The target was a DUF302 domain-containing protein.

Target sequence: MLAGLFHWYSPYDVAQTARQLEDALKVQGFTIFTHFDHSRAAQEVGYQMLPTVVLVFGNPKGGTPLMLAAPTLAIDLPSKILIRQDKNLTVEVFFNTMAYLKERHHLINMDKEVIDFDQKVREIIRSSLRPHHRCV

Starting nanobody (numbered sequentially along the chain): QVQLVESGGGLVQAGGSLRLSCGASGTSFTIVLMGWYRQASGKQRELVASITSDGRTNYADSVKGRFTISRDNAKNTVYLQMNSLKPEDTAVYYCKAAINGETDGAEYWGQGTQVTVSS

In silico complex, binder last:
């Protein structure tokens, strides 16, 4: 539906979803730079917002060559995953794909690196959020 | 192609019971969430109950204690047991499924089943 956003459902709440994605990203060699908890920030200024977290993650070895080739890309990096709950308690995950950012910033080359990065992140999200068969 | 088929609606007197069923077909992917929504004439569609693949449930306040959602993961089927029905429960009831497909997550809706509760 939205251009450049990979979309996935989570069977877990936002906090657990964020922890599982963070752990899986670290295992796959990514750095977690920060979290933005938008619902907590909204509460601090007097608004109610359903749980909404953005994970900020990346790998300088992959990101630096992209920025050298298209310097304006730095405004959109590191990569981000949005985790949110709607009013019906559905938990959704969105990933801002590098393919979209490549197009936005007119990155002419490095198609394989961009495709490989997006495929890797999508698979991390898919495998991290598979519903478990009963444990125990 | 994914299809959701509701059944079990009908006309019932106030205080009565109905059991709705919704079967999902056309997918081998795990259905992350199934749920029931309703739309009364002239009103917006609202959540009634939902259940995740690991069994966690959520209910609208107006139906708590009267309605029970359950699912059979092997049959990809969700059920809504509606007890102590009230005229205010009259609506078209829709089934929803949230499914993580090969490339993207998507939601699917049934065509709806009418529930009419006479006073």
């Amino acid at each position: 539906m939205l251009a450049g956003l990979f979309h996935w459902y989570s069977p877990y709440d936002v906090a657990q979803t964020a922890r599982q994605l963070e752990d899986a990203l670290k295992v796959q060699g990514f750095t977690i730079f920060t979290h933005f908890d938008h619902s907590r920030a909204a509460q601090e200024v007097g608004y109610q917002m359903l749980p909404t977290v953005v994970l900020v993650f990346g790998n300088p070895k992959g990101g630096t060559p992209l920025m050298l080739a298209a310097p304006t890309l730095a405004i959109d990096l590191p990569s981000k995953i949005l985790i949110r709950q709607d009013k019906n308690l559905t938990v959704e995950v969105f990933f801002n794909t590098m393919a979209y950012l490549k197009e936005r910033h007119h990155l002419i080359n490095m198609d394989k690196e961009v495709i490989d990065f997006d495929q890797k992140v999508r698979e991390i999200i898919r495998s991290s959020l598979r519903p478990h068969h009963r444990c125990v | 192609q994914v299809q959701l088929v509701e059944s079990g609606g009908g006309l019932v007197q106030a205080g009565g019971s109905l059991r709705l069923s919704c079967g999902a077909s056309g997918t081998s992917f795990t259905i992350v969430l199934m749920g029931w929504y309703r739309q009364a004439s002239g009103k917006q569609r609202e959540l009634v109950a939902s259940i995740t693949s690991d069994g966690r449930t959520n209910y609208a306040d107006s139906v708590k204690g009267r309605f029970t959602i359950s699912r059979d993961n092997a049959k990809n089927t969700v059920y809504l047991q509606m007890n102590s029905l009230k005229p205010e429960d009259t609506a078209v009831y829709y089934c929803k499924a949230a499914i993580n497909g090969e490339t993207d997550g998507a939601e699917y809706w049934g065509q709806g089943t009418q529930v009419t509760v006479s006073s």

All structures and changes in binding described here were computed, not measured.

The first design combined p.Thr52Ile and p.Ser53Leu in CDR2. Placed in the starting nanobody, the pair seemed inconsequential for predicted binding. Binder Thr52 had only grazed target Pro11, whereas Ile52 rested against target Pro11 and Leu89. Leu53 met target Pro131, as the serine had. The added hydrophobic contact brought no net benefit, and the starting nanobody remained the parent sequence.

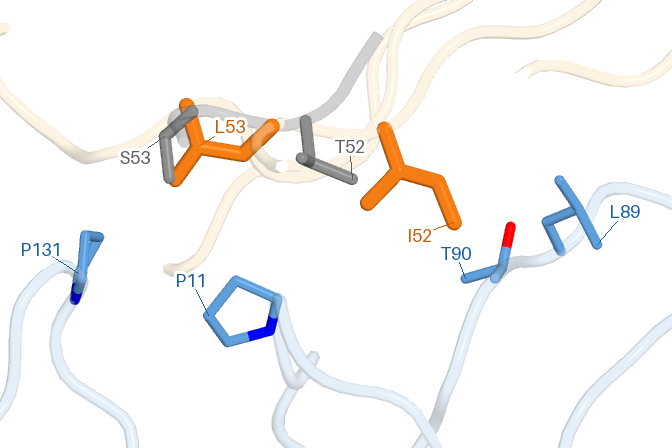
Edits p.Thr52Ile and p.Ser53Leu, with old side chains in gray, new ones in orange, and target Pro11, Leu89, Thr90 and Pro131 in blue. Throughout, dashed lines are the polar contacts of just the one model drawn; only those that persist from model to model count as bonds in the text.

The second design made p.Asn100Gly and p.Gly101Glu in CDR3. Their predicted effect on binding, judged against the parent sequence, was a large reduction. Binder Asn100 had lain against target Trp8 and Tyr9 and hydrogen-bonded to the Tyr9 backbone, while Gly101 had brushed Trp8. The variant could not be placed reliably on the target. Removing the asparagine side chain may have loosened the loop from this target strand, although the glutamate could also have contributed.

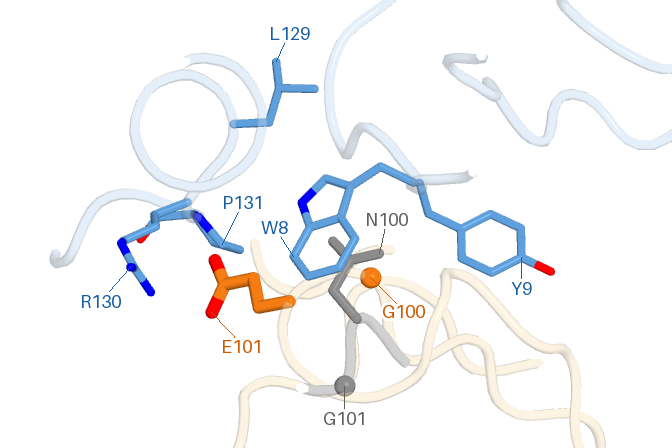
Edits p.Asn100Gly and p.Gly101Glu, laid onto the parent's pose, with target Trp8, Tyr9 and Pro131.

The third design carried p.Asn100Glu and p.Ala106Val, both in CDR3. In the prediction, these edits made the nanobody bind the target far worse. Again no dependable complex emerged. Binder Ala106 had been only marginally in touch with target Tyr9, so suspicion fell mainly on position 100: unlike asparagine, a charged glutamate side chain cannot donate a hydrogen bond to the target backbone.

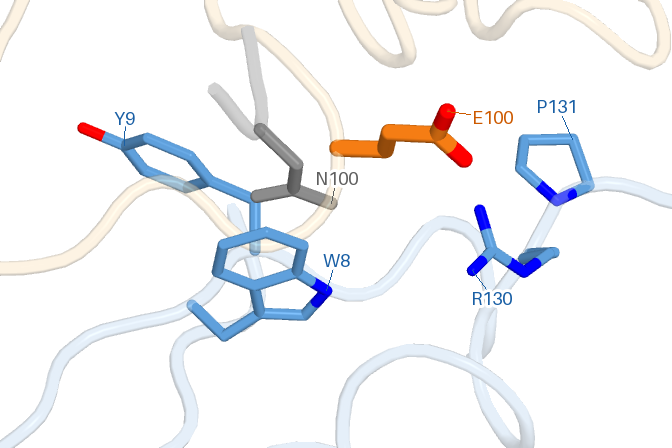
Edit p.Asn100Glu, laid onto the parent's pose, with target Trp8, Tyr9, Arg130 and Pro131.

The fourth design paired p.Ile99Val with p.Glu102Pro in CDR3. Per the model, they probably did not alter affinity for the target. Binder position 99 skimmed target Tyr9 with either side chain. The backbone of Glu102 had hydrogen-bonded to target Arg126, a helix residue that Pro102 hardly reached. That bond appeared dispensable, and the parent sequence stayed unchanged.

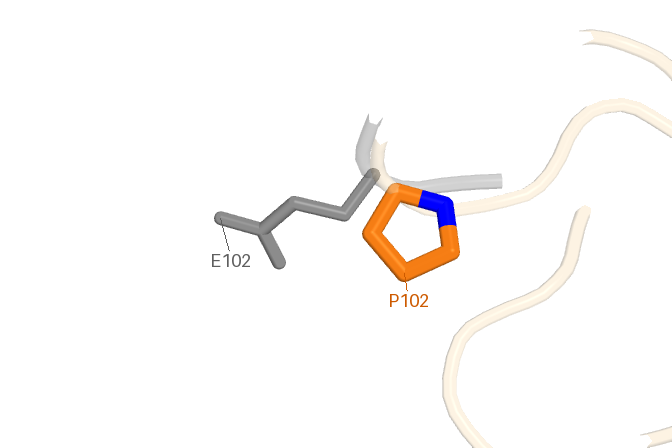
Edit p.Glu102Pro, with no target residue near enough to be drawn.

The fifth design introduced p.Leu33Ile in CDR1 and p.Ala98Ile in CDR3. In the parent sequence, they seemed highly unfavorable to predicted binding. Binder Leu33 had lightly touched target Thr90, and Ala98 had sat against target Tyr9, but the variant had no trustworthy placement. Isoleucine branches close to the backbone, which may have been awkward at either site.

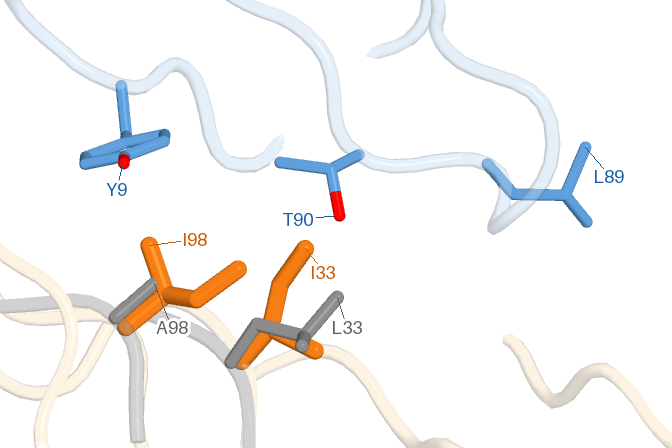
Edits p.Leu33Ile and p.Ala98Ile with target Tyr9, Leu89 and Thr90.

The sixth design joined p.Thr30Ile in CDR1 with p.Thr103Asn in CDR3. Relative to the parent sequence, the computed effect on binding was an improvement. Binder Ile30 kept the contact with target Pro131, offering that ring a more hydrophobic partner. Thr103 had bonded to target Arg126 through its backbone, whereas Asn103 lay against target Arg122 and hydrogen-bonded to it. An amide is a good acceptor for arginine, but either edit could have supplied the gain. This design became the parent sequence.

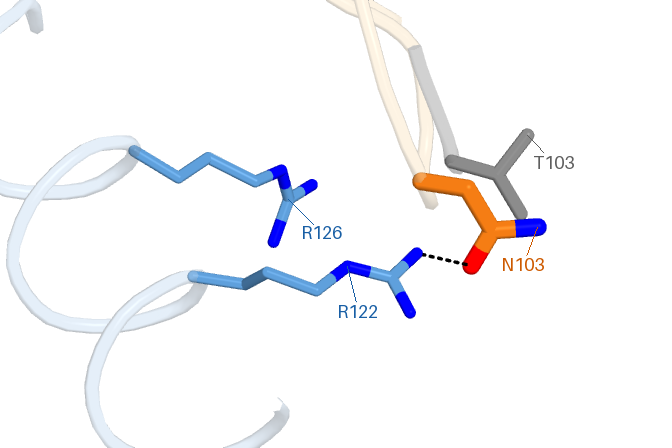
Edit p.Thr103Asn with target Arg122 and Arg126.

The seventh design made p.Leu33Pro in CDR1 and p.Asp54Leu in CDR2. With them, the nanobody was predicted to bind the target much worse. Both positions kept their target partners, Thr90 for position 33 and Pro11 and Tyr12 for position 54. Elsewhere, despite some new contacts, binder Tyr37 left target Asn88, Thr52 stopped packing against target Pro11, and Arg56 lost its bond to the Pro11 backbone. Proline restricts the backbone and lacks an amide hydrogen, so it may have distorted the binding face.

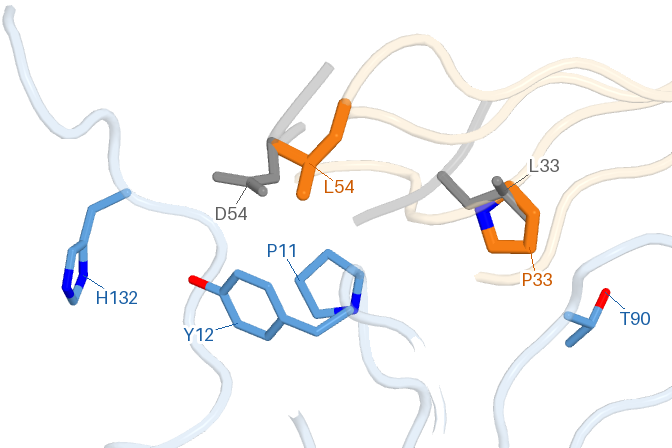
Edits p.Leu33Pro and p.Asp54Leu with target Pro11, Tyr12, Thr90 and His132.

The eighth design combined p.Arg56Gly in CDR2 with p.Gly105Met in CDR3. According to the model, they probably lowered affinity for the target. Binder Arg56 had leaned on target Tyr12 and bonded to the Pro11 backbone, while Gly56 made no lasting contact. Met105 preserved the main-chain hydrogen bond with target His7 and added packing against His7 and Tyr9. Losing the arginine plausibly outweighed these additions, though the bulkier methionine may have carried its own cost.

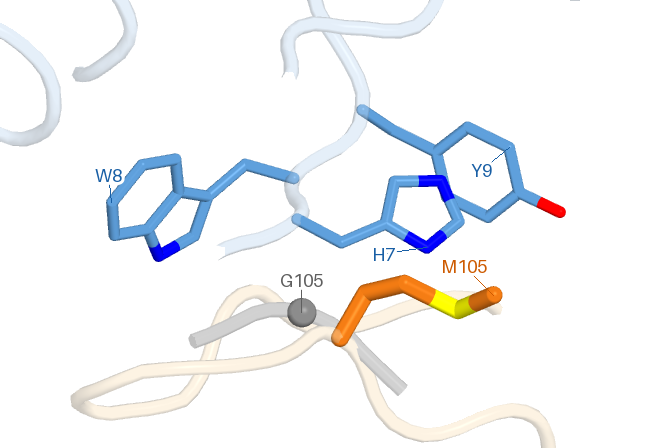
Edit p.Gly105Met with target His7, Trp8 and Tyr9.

The ninth design carried p.Gly101Arg and p.Glu107Gln in CDR3. Added to the parent sequence, they appeared unfavorable to modelled binding. The backbone of binder Gly101 had hydrogen-bonded to target Arg126, but Arg101 merely grazed target Trp8. Gln107 lost the hydrogen bond that the glutamate had made to target Tyr9. Both edits also made the loop more positive, which may have suited the nearby target arginines poorly.

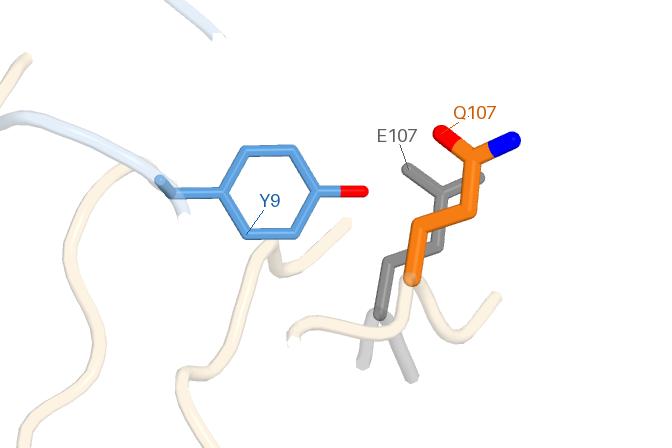
Edit p.Glu107Gln with target Tyr9.

The tenth design placed p.Ser53Gln and p.Arg56Leu in CDR2. Their predicted effect, compared with the parent sequence, was a reduction in binding. Binder Gln53 still met target Pro131. Leu56, however, gave up the arginine's contact with target Tyr12 and its bond to the Pro11 backbone, and binder Asp54 also came away from Tyr12. As in the eighth design, this suggested that the long arginine side chain was useful beside the tyrosine ring.

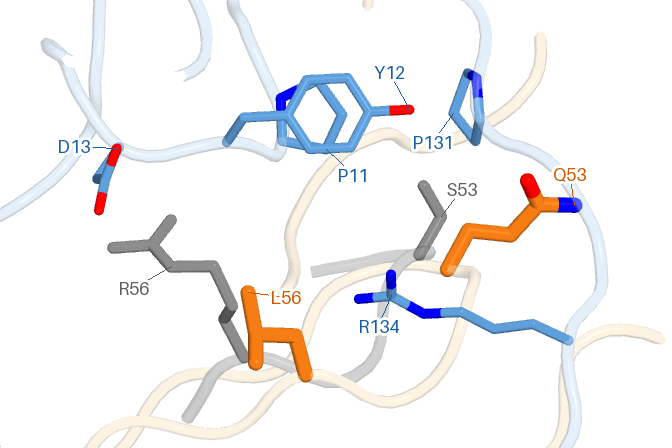
Edits p.Ser53Gln and p.Arg56Leu with target Pro11, Tyr12, Asp13 and Pro131.

The eleventh design paired p.Val32Leu in CDR1 with p.Asp104Ser in CDR3. As modelled, these made the nanobody bind the target far worse. No credible bound arrangement was found. Binder Val32 had nestled against target Tyr9, Ser10 and Pro11, whereas Asp104 had scarcely met target His7 and Trp8. The likelier cause was therefore the leucine, which may have been too long for the valine's site.

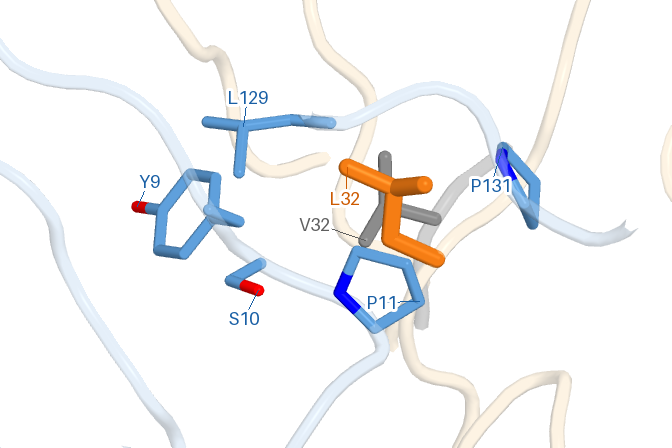
Edit p.Val32Leu with target Tyr9, Ser10, Pro11, Leu129 and Pro131.

The twelfth design combined p.Leu33Pro in CDR1 with p.Ile99Leu in CDR3. Per the model, they probably lowered affinity sharply. Binder Pro33 no longer held target Thr90, and Leu99 lost even the faint contact with target Tyr9. CDR2 gained contacts, but binder Val32 withdrew from target Ser10 and Pro11, and Tyr37 again left target Asn88. A second large loss with Pro33 strengthened the inference that proline disturbed this face.

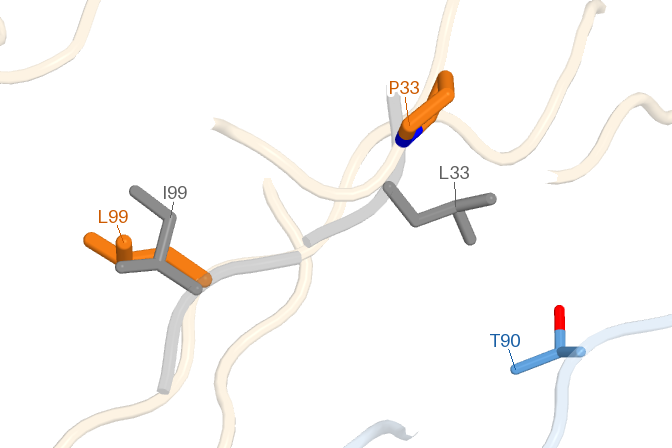
Edits p.Leu33Pro and p.Ile99Leu with target Thr90.

The thirteenth design introduced p.Asp54Val in CDR2 and p.Asp104Leu in CDR3. Placed in the parent sequence, they seemed favorable to predicted binding. Binder Val54 reached target Pro131 as well as Pro11 and Tyr12, and Leu104 settled against target His7. Neighboring Asn103 gained packing with target Phe6 and a main-chain bond with His7, although binder Arg56 lost its bond to target Pro11. These ring-rich surfaces probably suited uncharged side chains better than aspartate, which is costly to shield from water. Both edits were carried forward.

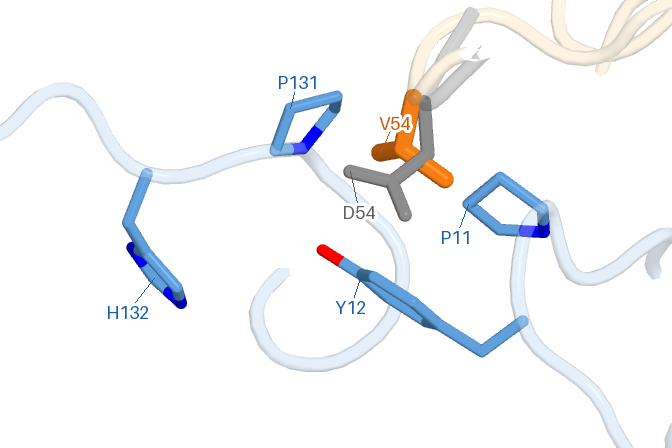
Edit p.Asp54Val with target Pro11, Tyr12, Pro131 and His132.

The fourteenth design made p.Ser53Gly in CDR2 and p.Glu102Gln in CDR3. Judged against the new parent sequence, their computed effect on binding was neutral. Binder position 53 stayed at the fringe of target Pro11 and Pro131. Gln102 kept the backbone hydrogen bond to target Trp8 but lost the salt bridge with target Arg126, suggesting that this charge pair contributed little. Neither edit was kept.

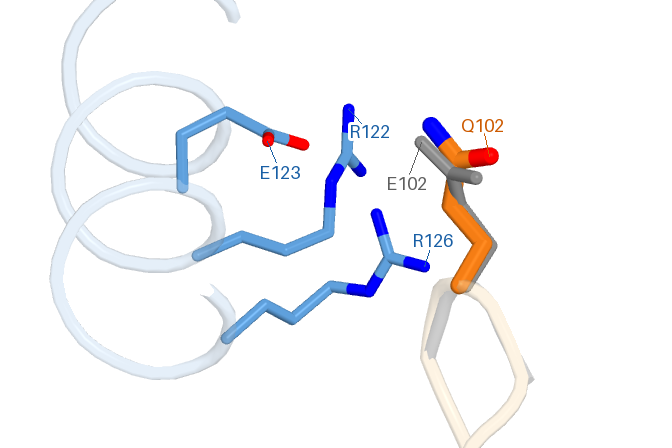
Edit p.Glu102Gln with target Arg122, Glu123 and Arg126.

The fifteenth design carried p.Ala98Leu and p.Leu104Gln in CDR3. They were predicted to make the nanobody bind the target better. Binder Leu98 presented a larger hydrophobic side chain to target Tyr9, so size at this position was unlikely to explain the fifth design on its own. Gln104 exchanged the leucine's packing against target His7 for a hydrogen bond and also reached target Met1. Either change could have helped, and this design became the parent sequence.

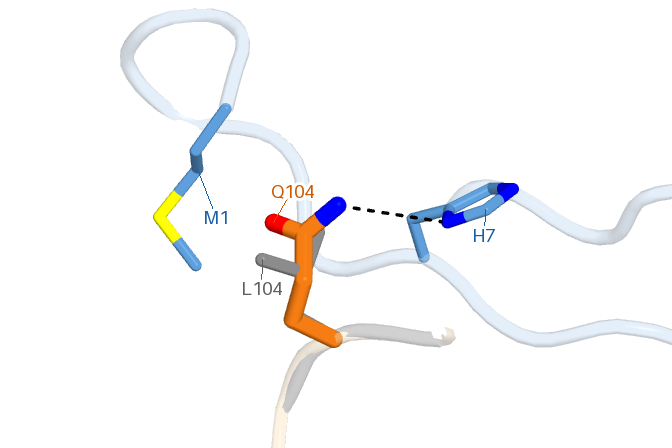
Edit p.Leu104Gln with target Met1 and His7.

The sixteenth design joined p.Arg56Tyr in CDR2 with p.Asn100Gln in CDR3. By the model's estimate, they probably lowered affinity greatly. Their own contacts did not explain this: binder Tyr56 retained target Tyr12 and Asp13 and added a bond to target Gln16, while Gln100 still met target Trp8 and bonded to the Tyr9 backbone. Elsewhere, binder Asn58, Gly101 and Gly105 lost hydrogen bonds to target Asn88, Trp8 and His7, respectively, hinting that the loops had shifted. Neither edit was kept.

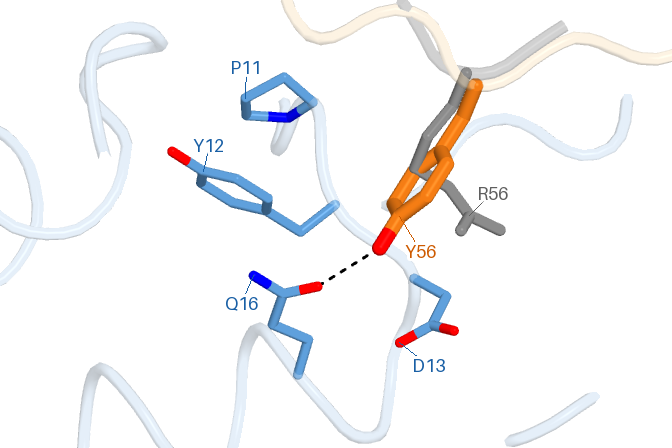
Edit p.Arg56Tyr with target Pro11, Tyr12, Asp13 and Gln16.

The fifteenth design was the best overall and was predicted to bind far better than the start, with a confidently modelled interface. Its net edits were p.Thr30Ile, p.Asp54Val, p.Ala98Leu, p.Thr103Asn and p.Asp104Gln.

Final sequence: QVQLVESGGGLVQAGGSLRLSCGASGTSFIIVLMGWYRQASGKQRELVASITSVGRTNYADSVKGRFTISRDNAKNTVYLQMNSLKPEDTAVYYCKALINGENQGAEYWGQGTQVTVSS

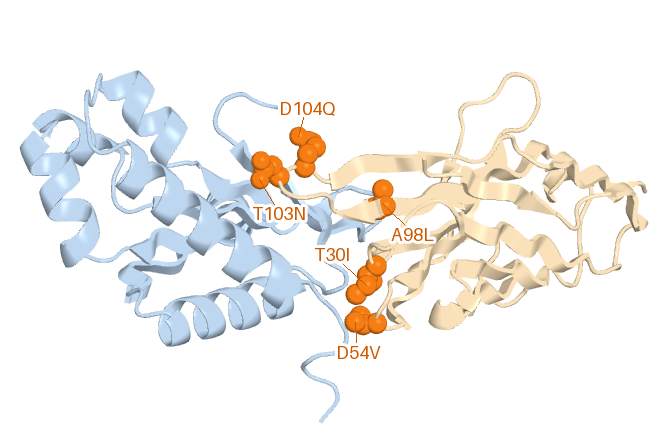
The whole final complex, with the target in pale blue, the binder in pale orange and side chains that differ from the start as orange spheres.

Because edits came in pairs, preferences at single positions remained inferences. The predictions favored a CDR3 hydrogen-bonded along the target strand from Phe6 to Tyr9, largely through the backbone of binder residues 101 to 103 and 105. They favored neutral amides in this loop: a short Asn100 at target Trp8 and Tyr9, Asn103 toward target Arg122, and Gln104 at target His7. Around it they favored aliphatic side chains against the target's rings, with Ile30 on Pro131, a compact Val32 on Tyr9 to Pro11, Val54 among Pro11, Tyr12 and Pro131, and Leu98 on Tyr9. Binder Arg56 covered target Tyr12 and Asp13, while binder Tyr37, Leu47 and Asn58 held the target's Asn88 and Leu89 region.

Binder positions 53 and 102 could vary, though without gain. The predictions disfavored designs that replaced Asn100, Arg56 or the glycines at 101 and 105, lengthened Val32, or put proline at 33. Extra contact at an edited residue did not reliably improve predicted binding, particularly when the surrounding interface was disturbed.